Designing a minibinder against a DUF4377 domain-containing protein

A tyrosine on one of the target's strands, with a leucine and an isoleucine nearby, marks the site for this 72-residue minibinder. The target is a DUF4377 domain-containing protein from Bacteroidota. Every structure and effect described here is computed, and none comes from a binding experiment.

Target sequence: MKNLIYIPIILLIIFACEKESTIVKVQYKVRKAYSETEITYRDVEKNLKTEMVDFQSGEDVWQYSFEGEKGDIVYISTRYVDSTSSVKVQVLLDGKIYKEGSSNNEPGIYVTISGTIPY

Starting binder: SEHEMQQIIEMLQMLIEHIEKNGPKARLVDHSEKDVERMRQIVLNMEGVTPEKREEALELLKKLKELVKAMQ

Predicted starting complex, target first:
Amino acid sequence: MKNLIYIPIILLIIFACEKESTIVKVQYKVRKAYSETEITYRDVEKNLKTEMVDFQSGEDVWQYSFEGEKGDIVYISTRYVDSTSSVKVQVLLDGKIYKEGSSNNEPGIYVTISGTIPY
Amino acid sequence: SEHEMQQIIEMLQMLIEHIEKNGPKARLVDHSEKDVERMRQIVLNMEGVTPEKREEALELLKKLKELVKAMQ
């Protein structure tokens, strides 16, 4: 009879461990921008949000961080209209660059990163 | 849910627009057919979605796949 009690406990531990191994820290970063920049991203609640960010210098960094699961969709896109501006967009997974892109003096161009979190 | 599927539809519409507007110089960074296929599996497996909404998302994914393939 003791063995029946341990089986449910072991199954719960295995399930909890497997669940934690699927969690990934996601970071979106936008930097090297010198003007108002439109940032559209998929947030932790899986909603598309758009922010208008007025970057004052190339040292300002916009960032959004959340916990995602392996296999989930990540999305961020930027657009600026000032011909003297630029942008560098980064997506990091567990502190490592997943994808990054940039544009320099290309007003109206979207820099878009999308994909799925690798298993 | 219908809301989550609608958000995916909007994202897919934006992706398609960005590729078409930017053309060959699209800044769709490192997007691959594998990513599109994984997104298709999310759409196929989502619960609480009407068949009509699911089909709308699948048609957008089909178009996105063709655009991504043409960019490679």

That tyrosine is the target's Tyr75. The binder's first helix runs across it and the target's Leu48 and Ile73, then reaches the target loop bearing Ile109 and Tyr110. A binder loop follows the target strand around Thr112, and the second helix lies near the target's Gly115 and Thr116. Each round makes a pair of mutations in the current lead, initially the starting binder, and is judged against that lead.

Round 1 makes His18→Tyr and Asp35→Tyr, and predicted affinity is much lower. In the first helix, His18 rests against target Tyr110 and hydrogen-bonds to Thr112. In the second, Asp35 forms a salt bridge with target Lys99 and hydrogen-bonds to Thr116. The variant cannot be placed reliably, so its contacts are unknown. Tyrosine adds bulk at both positions and removes the charge at 35, and either could matter.

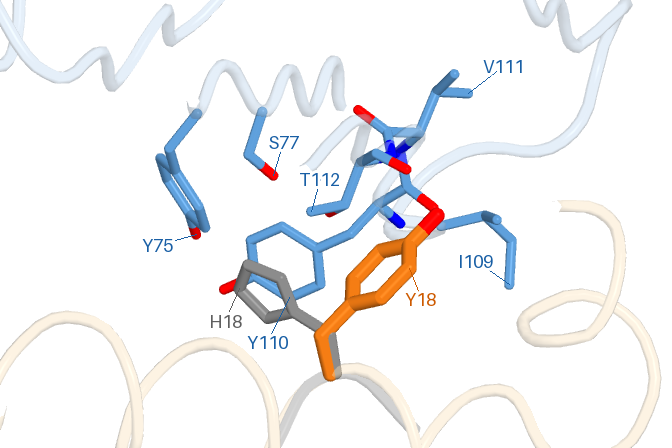
His18→Tyr overlaid on the earlier pose near target Tyr75, Tyr110 and Thr112, with the old side chain gray, the new one orange and target residues blue. Only one of the repeated predictions is pictured each time, with dashes for its possible hydrogen bonds; the discussion ignores those that don't recur across predictions.

Round 2 tries His18→Phe with Leu28→Phe, which is predicted to impair binding severely. Phe18 lies against target Tyr110 and Thr112 but has no polar group to keep the histidine's hydrogen bond. In the binder loop, Phe28 leaves target Thr112 for Glu100, Gly101, Ser102 and Val111, and neighbouring Arg27 loses its backbone pairing with Thr112. The loop's new contacts seem to be poor compensation for the lost hydrogen bonds.

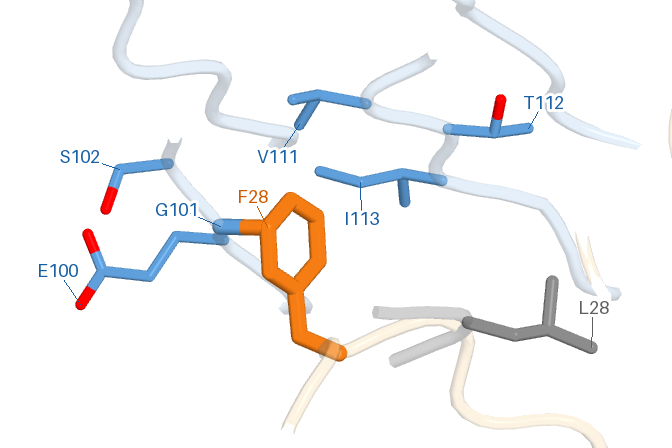
Leu28→Phe near target Glu100, Ser102 and Val111, with the old binder overlaid on the new pose.

With Gln7→Asp and His31→Asp in round 3, the binder is far less likely to bind, by the model. Gln7, in the first helix, hydrogen-bonds to the backbone of target Leu48, whereas the shorter Asp7 only leans on target Lys46. The loop's His31 hydrogen-bonds to target Ser114, whereas Asp31 finds no lasting partner. The bond from His18 to target Thr112 also goes. Aspartate may lack the reach and the hydrogen-bond donors these positions use.

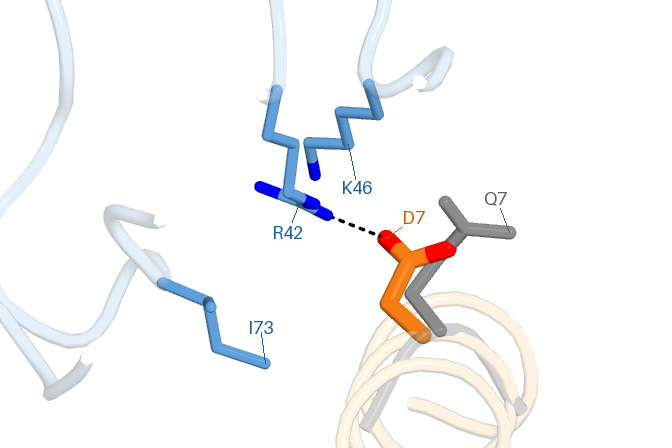
Gln7→Asp near target Arg42, Lys46 and Ile73, with the old binder overlaid on the new pose.

Round 4 introduces Met11→Arg and Asp30→Glu, and predicted affinity falls steeply. Met11 sits in the hydrophobic patch of target Leu48, Ile73 and Tyr75, while Asp30 meets target Lys99 through packing and a backbone hydrogen bond. No dependable pose emerges for the variant. A charge in that oily patch is the likelier culprit, though the milder change at 30 cannot be cleared.

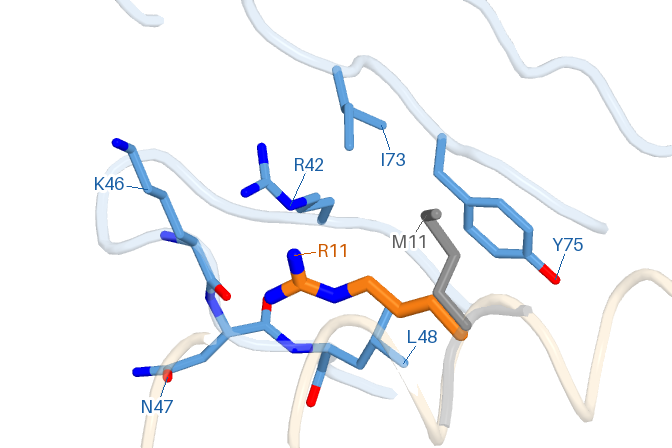
Met11→Arg overlaid on the earlier pose among target Leu48, Ile73 and Tyr75.

Round 5 pairs Glu17→Tyr with His18→Gln, and predicted affinity is higher. Gln18 keeps the histidine's contacts with target Tyr110 and Thr112 and adds hydrogen bonds to Tyr75 and Ser77. A flexible amide both donates and accepts, which plausibly suits this cluster of hydroxyls better than the rings tried there. Tyr17 grazes target Tyr110, where Glu17 had no stable contact, and the binder's Asn22 loses its bond to the Tyr110 backbone. The contacts point to Gln18, but the mutations are not tested apart. Both pass into the current lead.

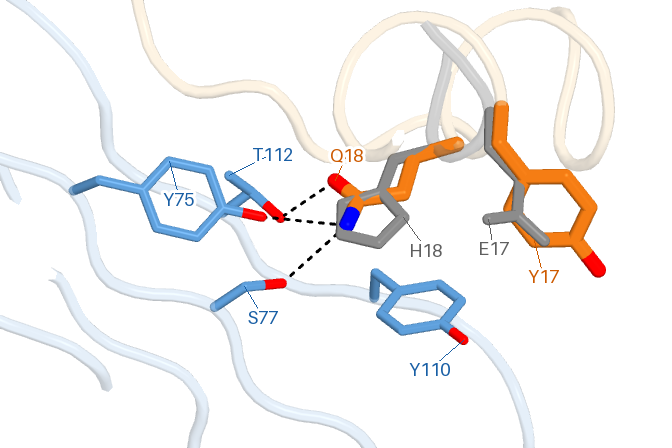
His18→Gln and Glu17→Tyr beside target Tyr75, Ser77, Tyr110 and Thr112.

In round 6, Met14→Leu and Asp30→Asn leave predicted affinity about the same. Met14, in the first helix, packs against target Thr40, and Leu14 makes only glancing contact with Thr40, Leu48 and Tyr75. Asn30 meets target Lys99 just as Asp30 does. That hydrogen bond uses the binder's backbone, which may be why the charge seems dispensable here. Neither mutation is kept.

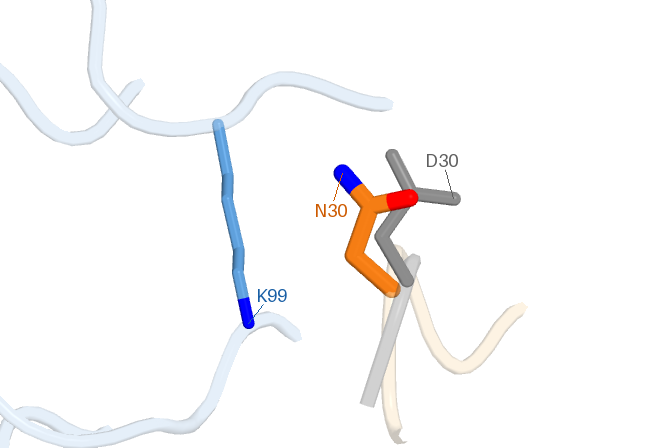
Asp30→Asn beside target Lys99.

Round 7 brings Leu15→Phe and Asp35→Val, and the model makes binding much less likely. Leu15 fits against target Tyr75 and Ser114, where a ring may be too large. Valine can reproduce neither Asp35's salt bridge to target Lys99 nor its side-chain hydrogen bonding. As in round 1, a variant lacking Asp35 has no trustworthy pose, although each time another mutation could be responsible.

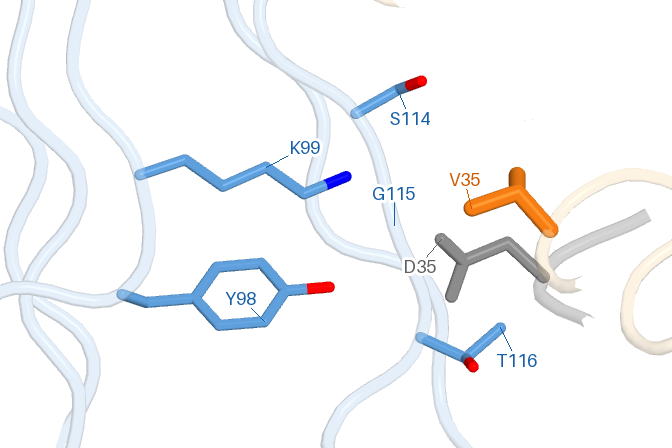
Asp35→Val near target Lys99, Gly115 and Thr116.

For Lys21→His and Lys25→His in round 8, predicted binding is essentially unchanged. Position 21 has no persistent target contact with either side chain. In the loop, His25 settles against target Ile109, which Lys25 only brushes. This added packing at the rim appears to count for little, and the current lead stands.

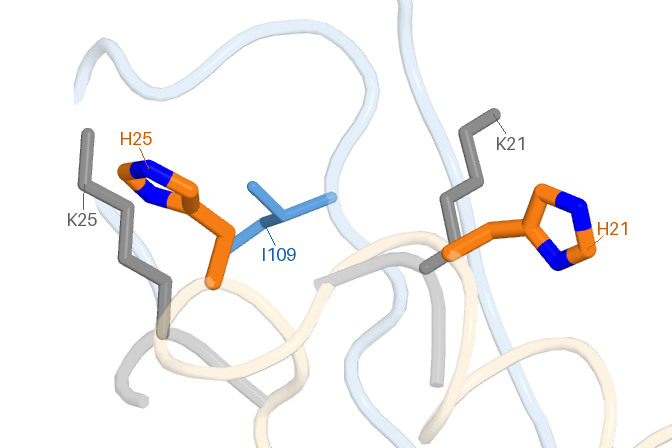
Lys25→His and Lys21→His, shown with target Ile109.

Round 9 tests Asn22→Val and Ile42→Asp, with no clear change in predicted affinity. Val22, at the end of the first helix, packs against target Tyr110 more fully than Asn22 does. In the second helix, Asp42 gives up most of the isoleucine's contact with target Ile73. The binder loop gains hydrogen bonds to the backbone of target Tyr110 and Ser102, while Arg38 loses its bond to target Thr116. Gains and losses may cancel, and the pair is not adopted.

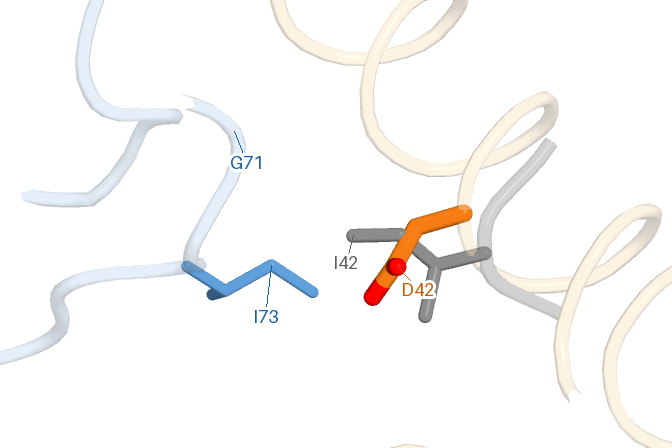
Ile42→Asp near target Gly71 and Ile73.

Gln7→Leu and Arg38→Tyr, in round 10, are predicted to impair binding greatly. Leu7 touches target Lys46 and Ile73 but, like Asp7 earlier, does not bond to the Leu48 backbone. Tyr38 loses the arginine's hold on target Thr116. The salt bridges from binder Glu4 to target Arg42 and from binder Asp35 to target Lys99 disappear too, suggesting that both helices are less well seated.

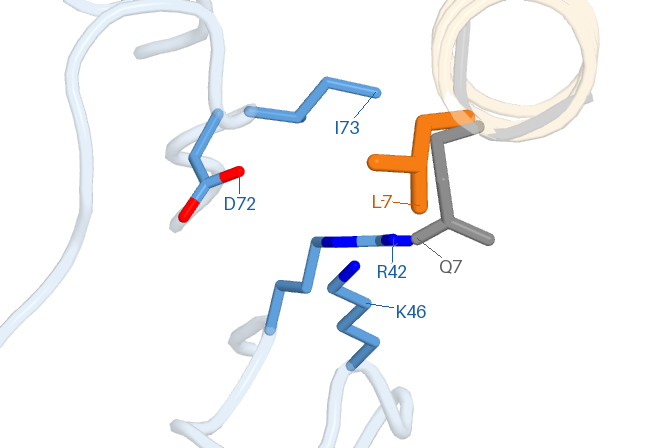
Gln7→Leu near target Arg42, Lys46 and Ile73, with the old binder overlaid on the new pose.

Round 11 combines Leu15→Ala and Arg27→Met, giving a far lower predicted affinity. Ala15 no longer reaches target Tyr75 or Ser114. Met27 skims target Ser102 and Val111, without the arginine's salt bridge to Glu106 or its backbone pairing with Thr112. The binder's Gln18 also loses its bonds to target Tyr75 and Ser77. Together with round 7, this hints that position 15 needs a medium-sized hydrophobic side chain.

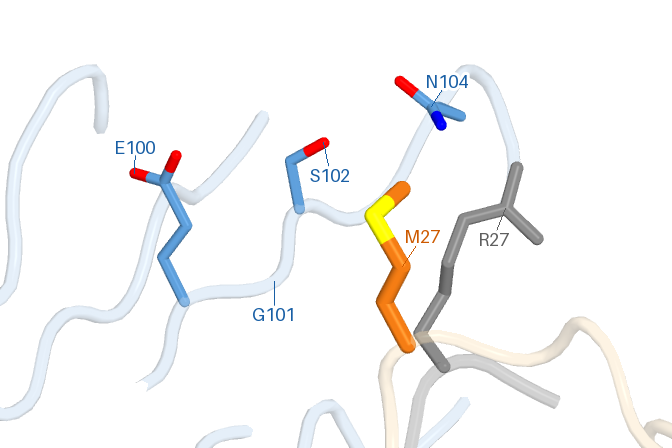
Arg27→Met near target Glu100, Ser102 and Asn104, with the old binder overlaid on the new pose.

After Met11→Asp and His31→Gln in round 12, the design is much less likely to bind, by the model. Gln31 preserves the hydrogen bond to target Ser114. Asp11 gains a salt bridge with target Arg42 and still touches Ile73, but abandons Leu48 and Tyr75. The binder shifts, and its His3 and Glu4 lose contacts with target Asn47, Arg42 and Lys46. Charges of both signs at position 11 now accompany large predicted losses, consistent with a need for nonpolar packing.

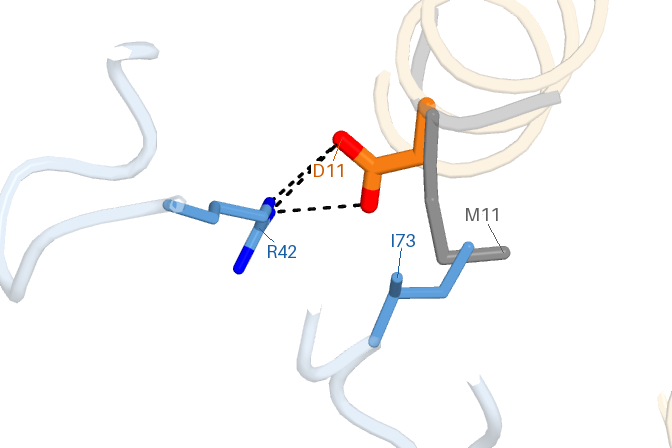
Met11→Asp beside target Arg42 and Ile73, with the old binder overlaid on the new pose.

Round 13 makes Leu28→Lys and Met39→Tyr, which are predicted to improve binding. Leu28 simply rests on target Thr112. Lys28 pairs with that residue backbone to backbone, lies along Ile109 and hydrogen-bonds to the Ser102 backbone. In the second helix, Tyr39 retains the methionine's packing on target Ile73 and Gly115, extends to Thr116, and hydrogen-bonds to Ser114 and the Gly115 backbone. Glycine's lack of a side chain probably leaves room for the ring. Binder Asn22 regains its bond to the target Tyr110 backbone, while Arg27 loses its salt bridge and Val29 its backbone pairing. Either mutation could drive the gain, and both join the current lead.

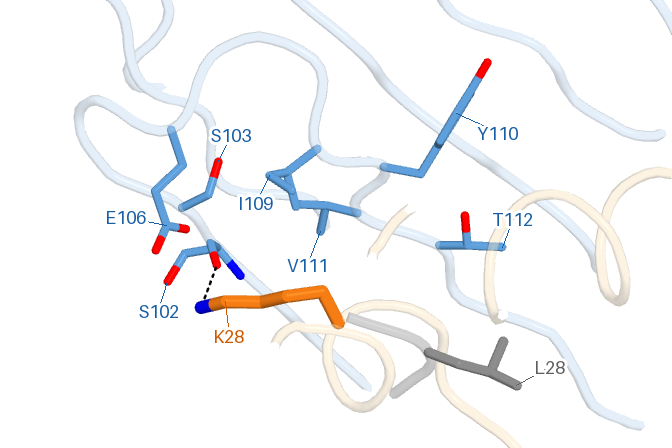
Leu28→Lys near target Ser102, Ile109 and Thr112.

Round 14 applies Asn22→Leu and Val29→Leu, and predicted affinity drops sharply. Leu22 still touches target Tyr110 but loses the backbone hydrogen bond and the contact with Ile109. Leu29 meets target Thr112 as valine does. The loop forms new backbone bonds to target Tyr110, while binder Met14, Leu15 and Tyr17 each lose packing. Valine at 22 was tolerated in an earlier lead, so the missing amide may matter only with the rearranged loop, or the fault may lie at 29.

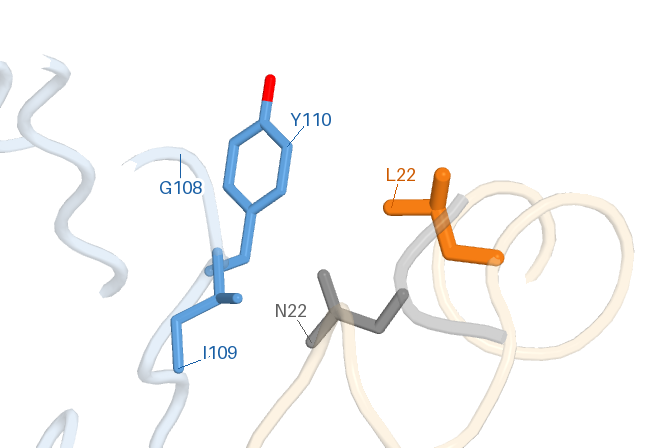
Asn22→Leu beside target Gly108, Ile109 and Tyr110.

With Lys25→Tyr and Lys28→Glu in round 15, the binder is about as likely to bind as before, by the model. Tyr25 keeps the packing on target Glu106 and Ile109 but drops the salt bridge that Lys25 now makes. Glu28 loses the bond to target Ser102, yet lies against Ile109 and Val111 and retains the backbone pairing with Thr112. That pairing, absent with Phe28, may matter more than the charge. The current lead is retained.

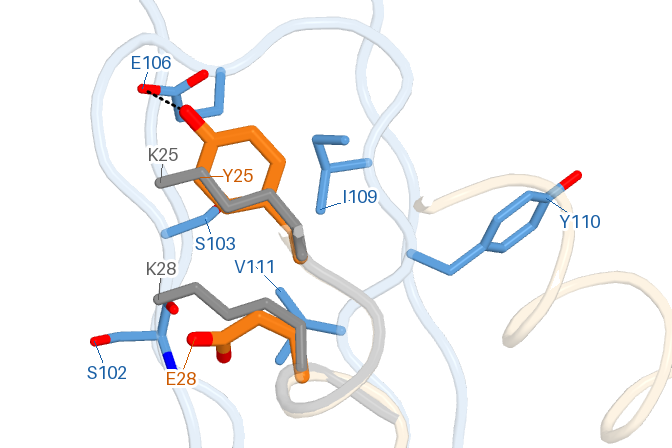
Lys28→Glu and Lys25→Tyr near target Ser102, Glu106, Ile109 and Val111.

Round 16 tries Met14→Glu and Asn22→Ser, and predicted affinity is far lower. Glu14 gives up the methionine's packing on target Thr40 and Leu48 and scarcely reaches Tyr75. Ser22 loses hold of target Ile109 and Tyr110, and the binder loop sheds hydrogen bonds to target Ser102 and Ser114. Since leucine at 14 and valine at 22 were tolerated, a charge at the former or too small a side chain at the latter may be to blame.

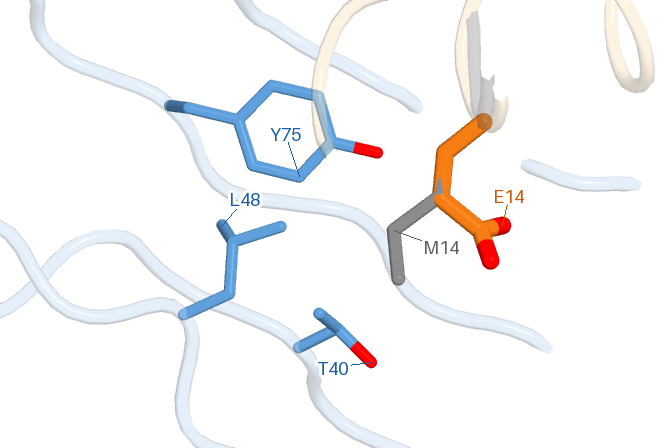
Met14→Glu near target Thr40, Leu48 and Tyr75.

The best design overall is the lead from round 13, carrying Glu17→Tyr, His18→Gln, Leu28→Lys and Met39→Tyr. Its predicted affinity is much higher than the starting binder's, and its interface is modelled with confidence.

Final binder: SEHEMQQIIEMLQMLIYQIEKNGPKARKVDHSEKDVERYRQIVLNMEGVTPEKREEALELLKKLKELVKAMQ

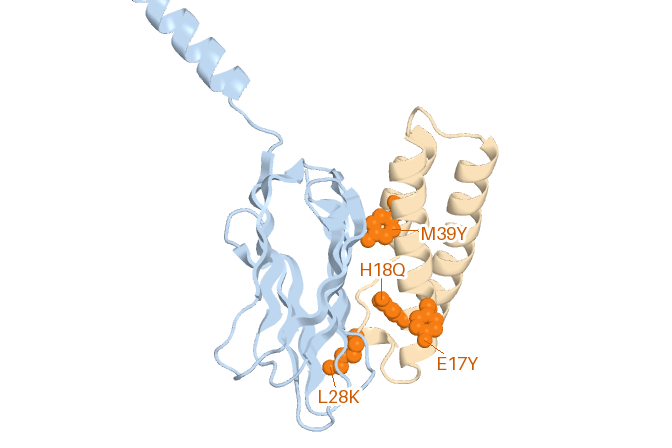
The final complex, with the target pale blue, the binder pale orange and the side chains that differ from the start as orange spheres.

Although every mutation is tested with a partner, the predictions favor a consistent pattern. The target's Leu48, Ile73 and Tyr75 call for medium-sized hydrophobic side chains at binder positions 11, 14 and 15. Around them, the model prefers well-placed polar groups: Gln7 for the target Leu48 backbone, Gln18 for the hydroxyls of target Tyr75, Ser77 and Thr112, and Asn22 for the target Tyr110 backbone. The binder loop does best paired with the Thr112 strand, and accepts either lysine or glutamate at 28. On the second helix, the predictions favor Asp35 opposite target Lys99, Arg38 at target Thr116 and Tyr39 over target Gly115, while binder positions 21, 25 and 42 look more forgiving. They argue against charges at 11 or 14, a much larger or smaller residue at 15, tyrosine or phenylalanine at 18, and replacing the polar side chains at 7 or 35 with ones that cannot make the same bonds.